# Swapping side chains on a minibinder for an Actinomycetes DNA-binding protein

Our starting design is a helical, 63-residue minibinder that rests its second and third helices against a DNA-binding protein from Actinomycetes.

Target sequence, possibly a single domain: MLPTREQLTEHLTRLVDIRLLDPVEILLDGDDTVDVLRTVVRNRAKTWVARLLDGDEQEATMAIVRLLSTLYPGDGPFQPAADWWATPLGRVVAWRVGHPSADSVSYTVAGAMLGITRQGVHDLVNRGKLARHPDGGVVPTSVRDRLVQLEGQPGVQPEEQSKAQPEGRSKAQLEGRSKHA

Starting binder: MSIYEVSDEKMEELEKLLEEAAKKNPKFKSYLDFFEENAHRPRLRKGIYMIFMRILKREKKKS

The two are predicted to dock like this:
């Protein structure tokens, strides 16, 4: 389930603080100049959230490149622990791009991305709802496609509101009564 | 110990692929612009390469 704007804003603000600003403050012996940056980041994170949740495919992708590259630097491919996928950022990344670096993910990782068990992933693969990778594992774009099916389509261009015709996805939540279909 | 691993050769390959994709599909123009503005930043090279290359591969499979 996708995070709210408030959950994602709080999460990103906290990530920047923990991974970037607090380390700088420690090295500067508690210099209060860093507090100015905390305020700037808190306000700017709302813009990042709008790009991630509301932006088109390109805008969201570019925001993801900036965030993952700056917050999770490393020498190898992006390989977070399974529990990262349950974080607000992890859920949005999976929904927008699937896995940013892997061509195949384990059933455990696919389950983490979907918020289901490994057995649930196995069942979805057997029913043709997720694609098995030839080298083993699950194709991450099929995981992303499943998330789009469950959570709604990301980055859809605004269009003229048509009057009173939701169809199919009309469960107020995930089977959506409030969504157009 | 490097915080990035992507060679200049790989970044040049990606730029060429983005240029060709942008000729065929205008949506890749924004990715090319992002590359041109940001690829000089060491922190961003790996993310740019990994994510944009995967998007280009996905687009190619759509034929």
């Amino acid at each position: 389930m996708l995070p709210t704007r408030e959950q994602l804003t709080e999460h990103l603000t906290r990530l920047v603080d923990i991974r970037l600003l607090d380390p700088v403050e420690i090295l500067l012996d508690g210099d209060d100049t860093v507090d100015v940056l905390r305020t700037v980041v808190r306000n700017r994170a709302k813009t990042w959230v709008a790009r991630l949740l509301d932006g088109d495919e390109q805008e969201a992708t570019m925001a993801i490149v900036r965030l993952l590259s700056t917050l999770y630097p490393g020498d190898g491919p992006f390989q977070p622990a399974a529990d990262w996928w349950a974080t607000p950022l992890g859920r949005v990344v999976a929904w927008r791009v699937g896995h940013p670096s892997a061509d195949s993910v384990s059933y455990t990782v696919a389950g983490a991305m979907l918020g289901i068990t490994r057995q649930g992933v196995h069942d979805l693969v057997n029913r043709g709802k997720l694609a098995r990778h030839p080298d083993g594992g699950v194709v991450p774009t099929s995981v992303r496609d499943r998330l789009v099916q469950l959570e709604g389509q990301p980055g859809v261009q605004p269009e003229e509101q048509s009057k009173a015709q939701p169809e199919g996805r009309s469960k107020a939540q995930l089977e959506g009564r409030s969504k157009h279909a | 110990m490097s915080i990035y691993e992507v060679s200049d050769e790989k970044m040049e390959e990606l730029e060429k692929l983005l240029e060709e994709a942008a000729k065929k599909n205008p949506k890749f123009k924004s990715y090319l612009d992002f590359f041109e503005e940001n690829a000089h930043r060491p922190r961003l090279r790996k993310g740019i390469y990994m994510i944009f290359m995967r998007i280009l591969k996905r687009e190619k499979k759509k034929s």

On binder helix 2, Y31 and F34 cover a target helix between Q58 and R66. On helix 3, I51 lies against target V65 and P100, K46 hydrogen-bonds to the target's G74–G76 loop, and R54 reaches its H99–D103 loop.

All structures and binding changes here come from computation, not experiment. Each mutant carries several binder swaps and is compared with the parent, the best design so far.

## I3L, Y31P, M50S

Binder I3 grazes target G74 and D75, Y31 covers Q58, T61 and M62, and M50 meets S101. Where does this mutant stand against the parent?

Result: Far behind in predicted binding, with no reliable pose. Proline probably disrupts helix 2, besides removing the aromatic ring.

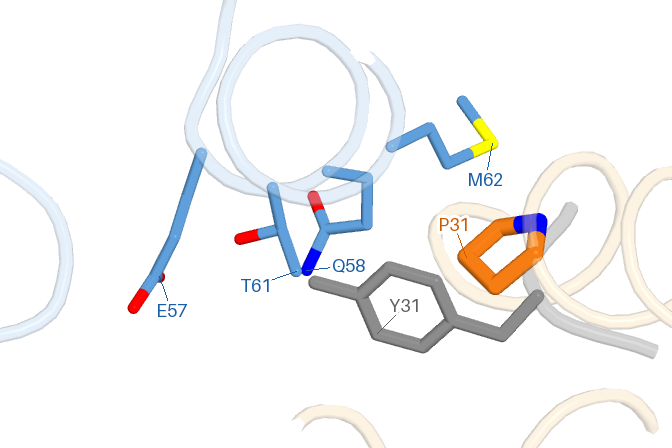
Y31P near target Q58, T61 and M62, with the old side chain gray, the new one orange and target residues blue. Each close-up shows one of several predicted models, with close polar atoms joined by dashes; the discussion ignores those that don't recur across predictions.

## S30F, Y31L, R54Y

Binder S30 brushes target Q58 and M62, where Y31 packs, and R54 forms a salt bridge with target D103. Keep this mutant or drop it?

Result: Drop it; predicted binding suffers badly. No trustworthy pose emerges to explain why, though leucine may be a poor substitute for the flat ring.

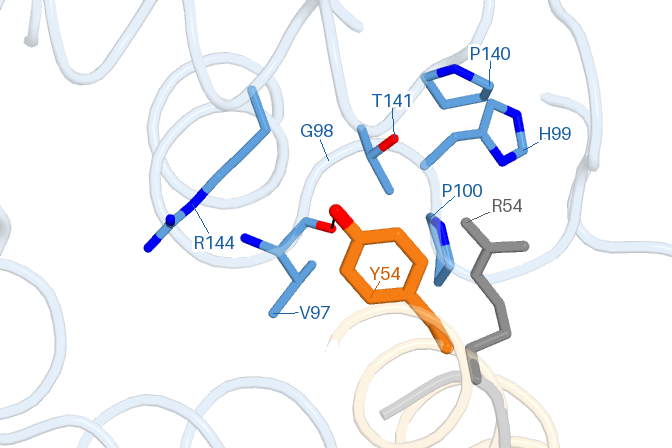
R54Y near target V97, H99 and P100.

## S2N, I3L, F52D

Binder loop residues S2 and I3 skim target D75, while F52 on helix 3 lightly touches T61, M62 and V65. Any binding penalty?

Result: Yes, a large predicted penalty. The pose is uncertain, but aspartate plausibly puts a charge somewhere too greasy for it.

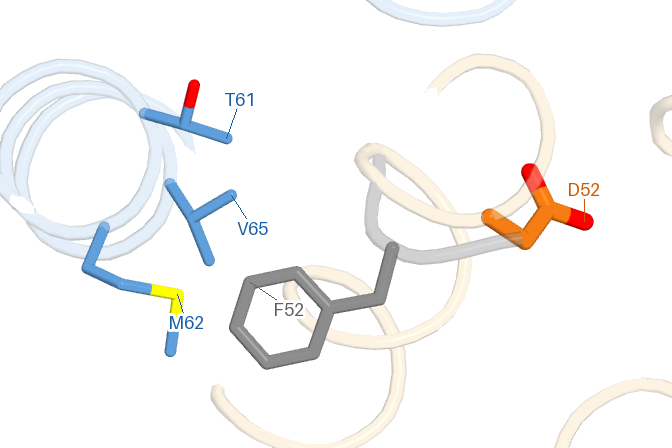
F52D near target T61, M62 and V65.

## E5G, Y31F, K46A

Binder E5 and K46 both hydrogen-bond to the target backbone at G76, and Y31 covers Q58, T61 and M62. Do these swaps sacrifice binding strength?

Result: Yes, predicted strength falls sharply. F31 keeps the ring's packing partners, but G5 and A46 let go of the target loop, which may be the greater loss.

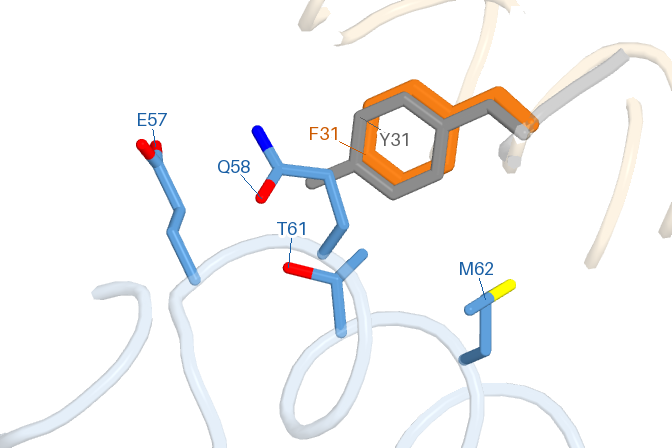
Y31F beside target Q58, T61 and M62.

## E5Y, R43Q, F52W

Binder E5 lies against target D75, R43 bonds to T70's backbone and rests on P73, and F52 grazes T61, M62 and V65. How does this mutant compare with the parent?

Result: Far behind, by prediction. Q43 bonds to target S69's backbone, Y5 only brushes D75, and W52 presses on the patch F52 grazed. Crowding or a looser hold on the loop could be responsible.

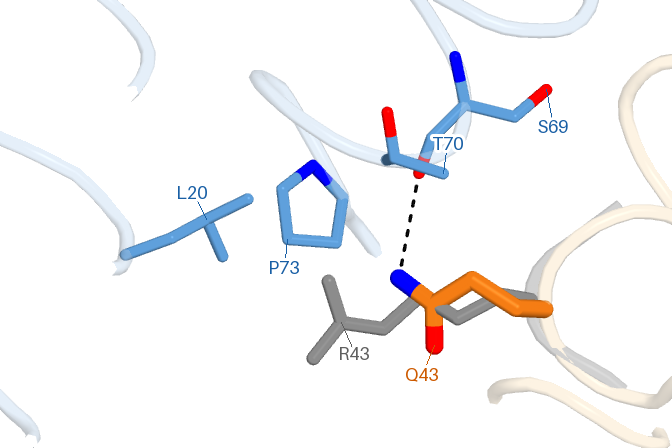
R43Q near target S69, T70 and P73.

## M1H, F34V, R54H

Binder M1 skims target D75, F34 spans M62, V65 and R66, and R54 pairs with D103. Would you keep this one?

Result: Drop it; modelled binding is much weaker. V34 reaches only target Q58 and M62, and H54 keeps a backbone bond to H99 but loses the salt bridge. Both side chains may be too short.

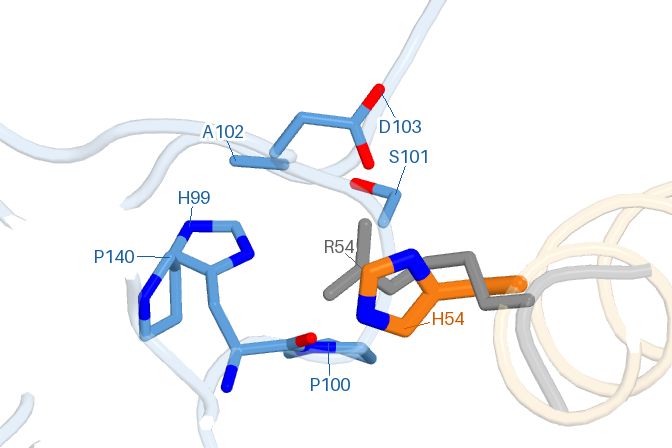
R54H beside target H99, P100, S101 and D103.

## K27S, F34D, R54G

Binder K27 leans on target Q58, F34 covers M62, V65 and R66, and R54 grips the H99–D103 loop. Is there a binding penalty?

Result: Yes, a clear predicted penalty. The binder shifts, S27 and G54 lose steady contact, and D34 hydrogen-bonds to target Q58 while touching M62. Aspartate probably suits this largely nonpolar patch poorly.

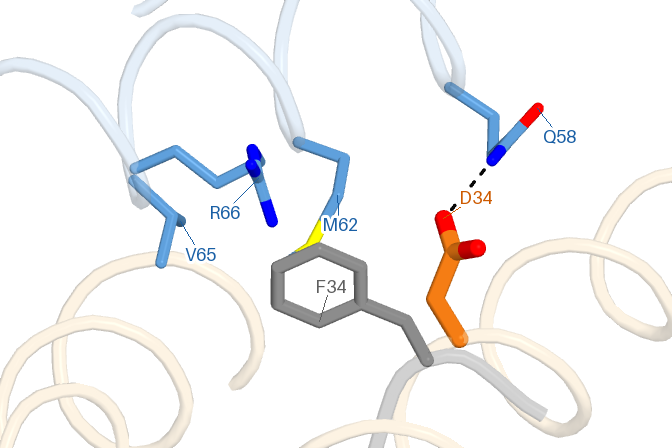
F34D near target Q58, M62, V65 and R66.

## M1N, S2H, L44Q

Binder M1 and S2 hardly reach target D75, and L44 on helix 3 sits loosely by V65, R66, S69 and T70. Is binding strength sacrificed?

Result: Yes, heavily, in the prediction. Q44 gains a hydrogen bond to target T70, but binder F34 comes off R66. The leucine may support nearby packing despite its faint contacts.

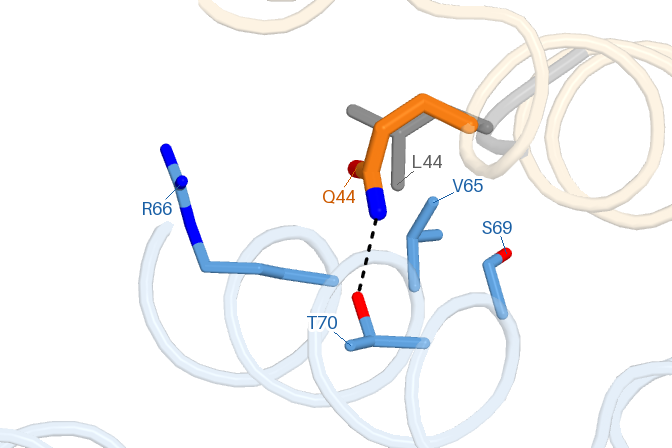
L44Q near target V65, R66, S69 and T70.

## F34V, I48V, I51V

All three binder residues surround target V65: F34 and I51 closely, I48 only just. Where does this mutant land relative to the parent?

Result: Far behind in computed binding, with no dependable pose. Shrinking all three likely hollows out the hydrophobic cluster.

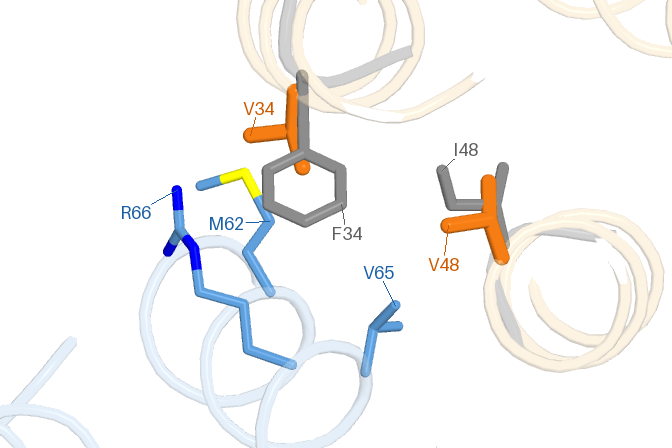
F34V and I48V, laid onto the parent's pose, near target M62, V65 and R66.

## K27F, Y31Q, L44K

Binder K27 and Y31 rest on target Q58, and L44 lies near V65 and R66. Keep or drop?

Result: Drop it; expected binding suffers greatly. The placement is unresolved, but losing the Y31 ring and putting lysine near the target's positive R66 are both plausible costs.

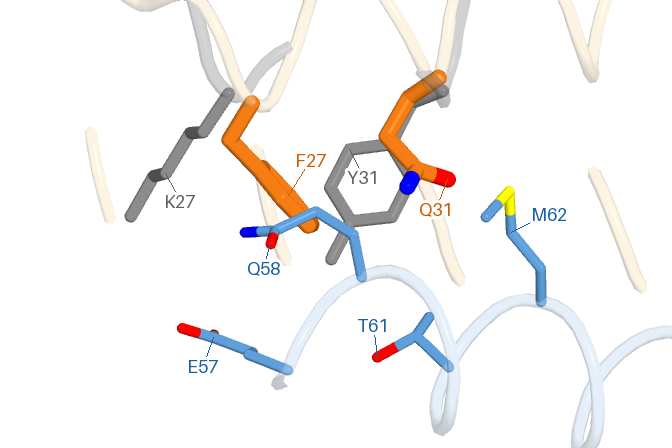
Y31Q and K27F, overlaid on the parent's pose, near target Q58, T61 and M62.

## I3F, L44Y, R54Y

Binder I3 grazes target G74 and D75, L44 skims V65 and its neighbors, and R54 pairs with D103. Any penalty here?

Result: Yes, a steep one is predicted. F3 meets target P73, Y44 covers V65, R66 and S69, and Y54 turns toward V97. The added packing apparently cannot offset losing the salt bridge and binder F34's contact with R66.

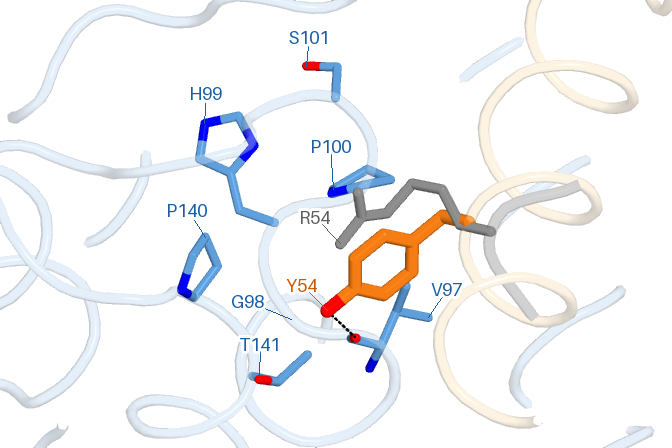
R54Y beside target V97, H99 and P100.

## S30W, F34Y, R54Q

Binder S30 brushes target Q58 and M62, F34 spans M62, V65 and R66, and R54 holds the D103 loop. Do these swaps cost strength?

Result: Yes, a great deal of predicted strength. W30 settles on target Q58 and M62, but Y34 retains only M62, and Q54 bonds to backbone without a salt bridge. Bulkier side chains may seat helix 2 less well.

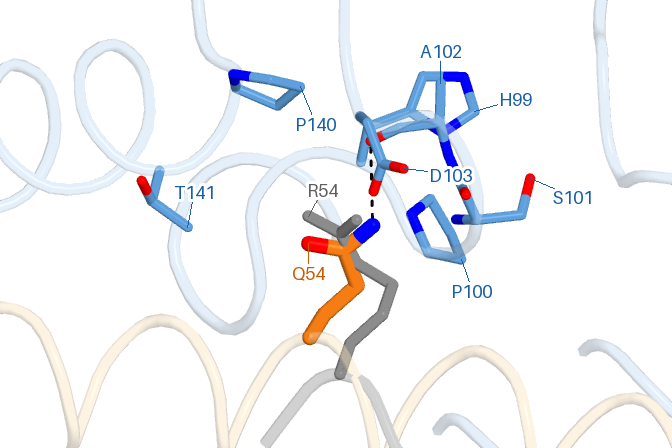
R54Q near target P100, S101, A102 and D103.

## S30W, K46T, I51V

Binder S30 sits by target Q58, K46 bonds to the G74 and G76 backbone, and I51 touches V65 and P100. Where does this mutant stand?

Result: Far behind the parent in predicted binding. There is no convincing pose, though T46 and V51 may fall short of their old partners.

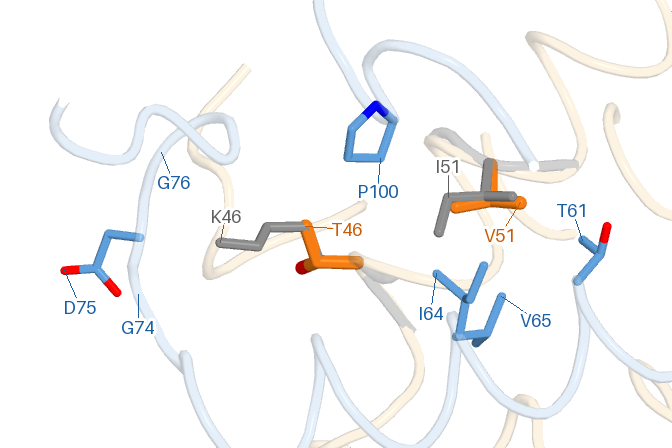
I51V and K46T, placed on the parent's pose, near target V65, G74, G76 and P100.

## S30K, R43I, K46R

Binder S30 grazes target Q58 and M62, R43 bonds to T70's backbone, and K46 to that of G74 and G76. Would you keep this mutant or drop it?

Result: Keep it; predicted binding improves, and it becomes the parent. K30 forms a salt bridge with target D56, and I43 rests on T70. R46 bonds to the target backbone at Y72, G74, G76 and P77, as arginine's broad, donor-rich tip allows. Either polar gain could help, but neither is tested alone.

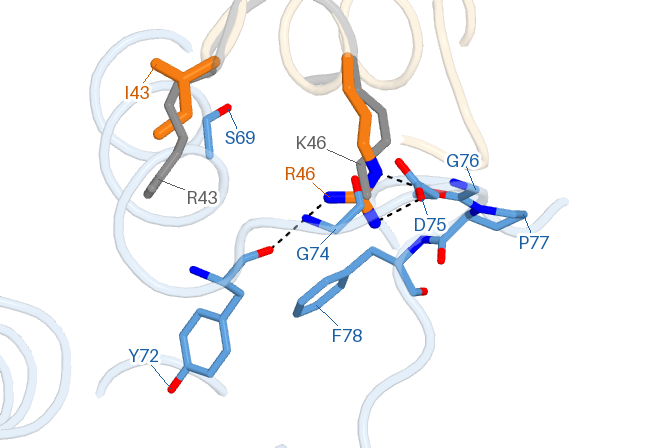
K46R and R43I near target S69, Y72, G74, G76 and P77.

## I3L, R46K, R54M

In the new parent, I3's backbone bonds to target D75, R46 holds the surrounding loop, and R54 pairs with D103. Any binding penalty?

Result: Essentially none is predicted, and no bonus either, so the parent stays. L3 loses its bond, K46 keeps those to target G74 and G76, and M54 only skims V97 and H99. The contacts don't explain this tolerance, but neither arginine appears indispensable here.

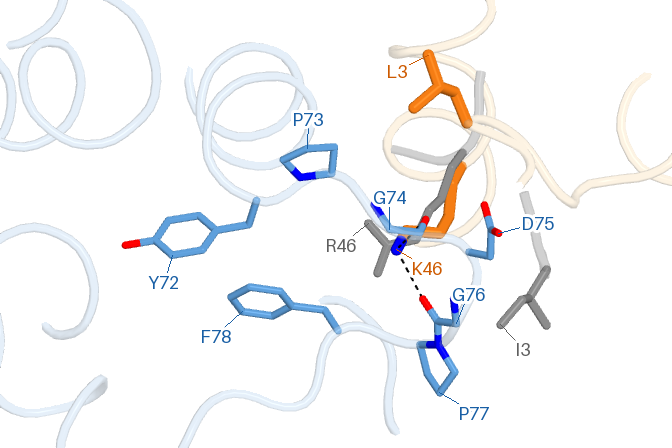
R46K and I3L along the target's Y72–F78 stretch.

## Y4F, Y31I, R46K

Binder Y4 lies on target D75 and G76, R46 bonds along that loop, and Y31 covers Q58, T61 and M62. Does this mutant give up strength?

Result: Yes, modelled binding is far weaker. I31 keeps only target Q58, F4 scarcely reaches D75, and K46 holds less of the loop. Since the previous mutant tolerates R46K, the lost tyrosines are the likelier cause.

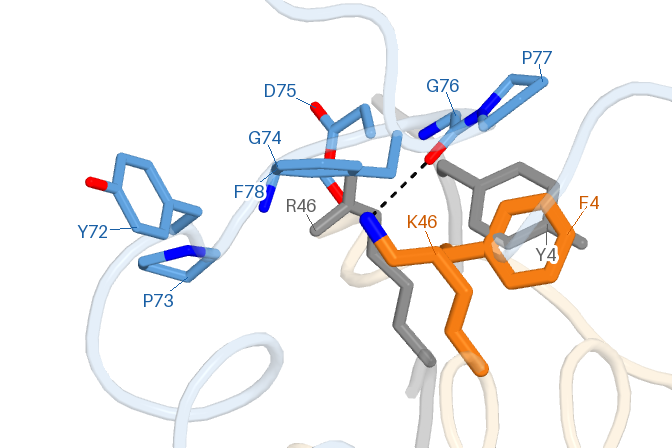
R46K and Y4F near target G74, D75 and G76.

## E5G, G47Q, M50D

Binder E5 now has no stable contact, G47 on helix 3 hardly touches target V65 and S69, and M50 rests on F78 and S101. Where does this mutant stand against the parent?

Result: Ahead in predicted binding, so all three swaps carry forward. Q47 fits against target V65, L68 and S69, while G5 and D50 make only glancing contacts. Glutamine probably fills space that glycine leaves empty and may steady the helix, though its effect isn't isolated.

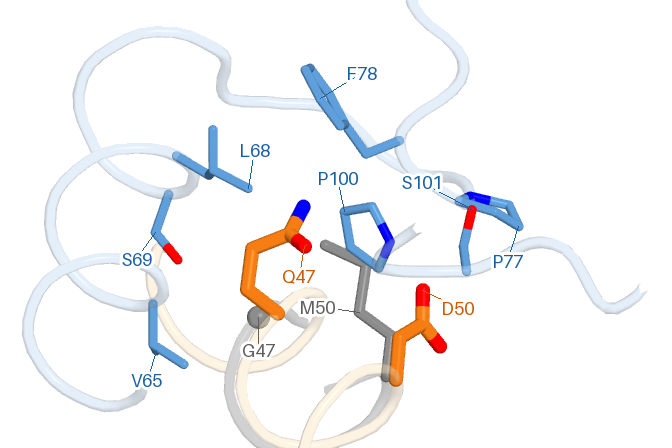
G47Q and M50D near target V65, L68, S69, F78 and S101.

## I3N, I48M, I55L

These binder isoleucines lightly touch target D75, V65 and T61, respectively. Keep the swaps or drop them?

Result: Keep them; computed binding improves. N3 has no lasting contact, M48 still grazes target V65, and L55 skims E57 and T61. Those contacts explain little, but binder F52 now packs against V65, suggesting a subtle repacking.

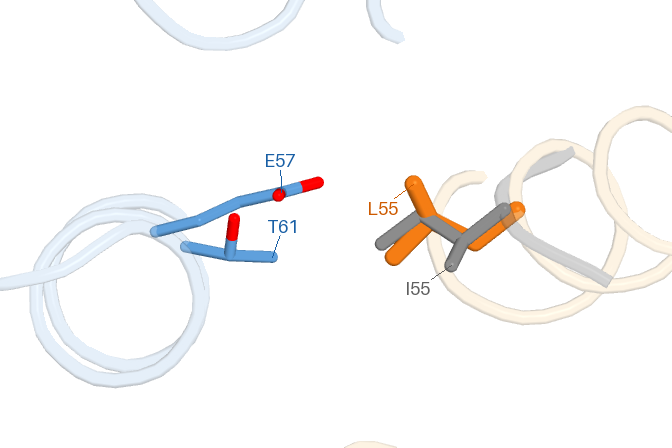
I55L near target E57 and T61.

## The final design

That last mutant is the best overall, with a confidently modelled interface and far better predicted binding than the start. It carries I3N, E5G, S30K, R43I, K46R, G47Q, I48M, M50D and I55L.

Final binder: MSNYGVSDEKMEELEKLLEEAAKKNPKFKKYLDFFEENAHRPILRRQMYDIFMRLLKREKKKS

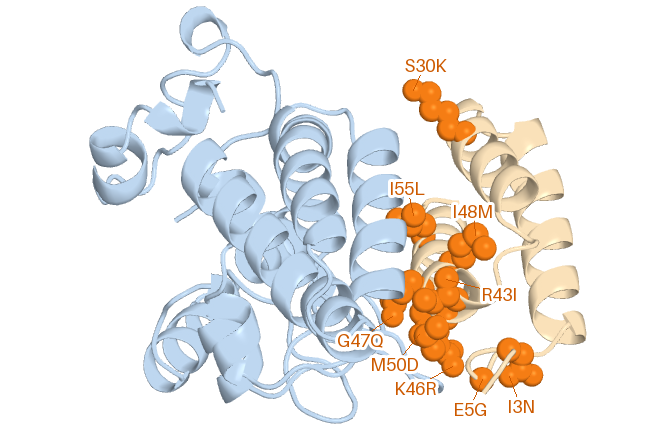
The final complex, with the target pale blue, the binder pale orange and side chains that differ from the start as orange spheres.

## What this target wants

The predictions favor close packing along the target helix from Q58 to S69. On the binder, that means aromatic Y31 and F34, hydrophobic I51 and F52, and a side chain with glutamine's reach at 47.

Around that center, they favor binder K30 opposite target D56, nonpolar I43 near P73, and a long, positive hydrogen-bond donor at 46 for the backbone of the target's G74–P77 loop. Binder R54 complements target D103, although one mutant with methionine there holds level.

The swaps to avoid are those that shrink the cluster around target V65, put charge at binder positions 34, 44 or 52, or shorten 46 to alanine or threonine. Every mutant that replaces binder Y31, F34 or L44 is predicted to bind worse, even when it adds contacts. Because the swaps always come in groups, these recurring patterns are firmer guides than the verdict on any single swap.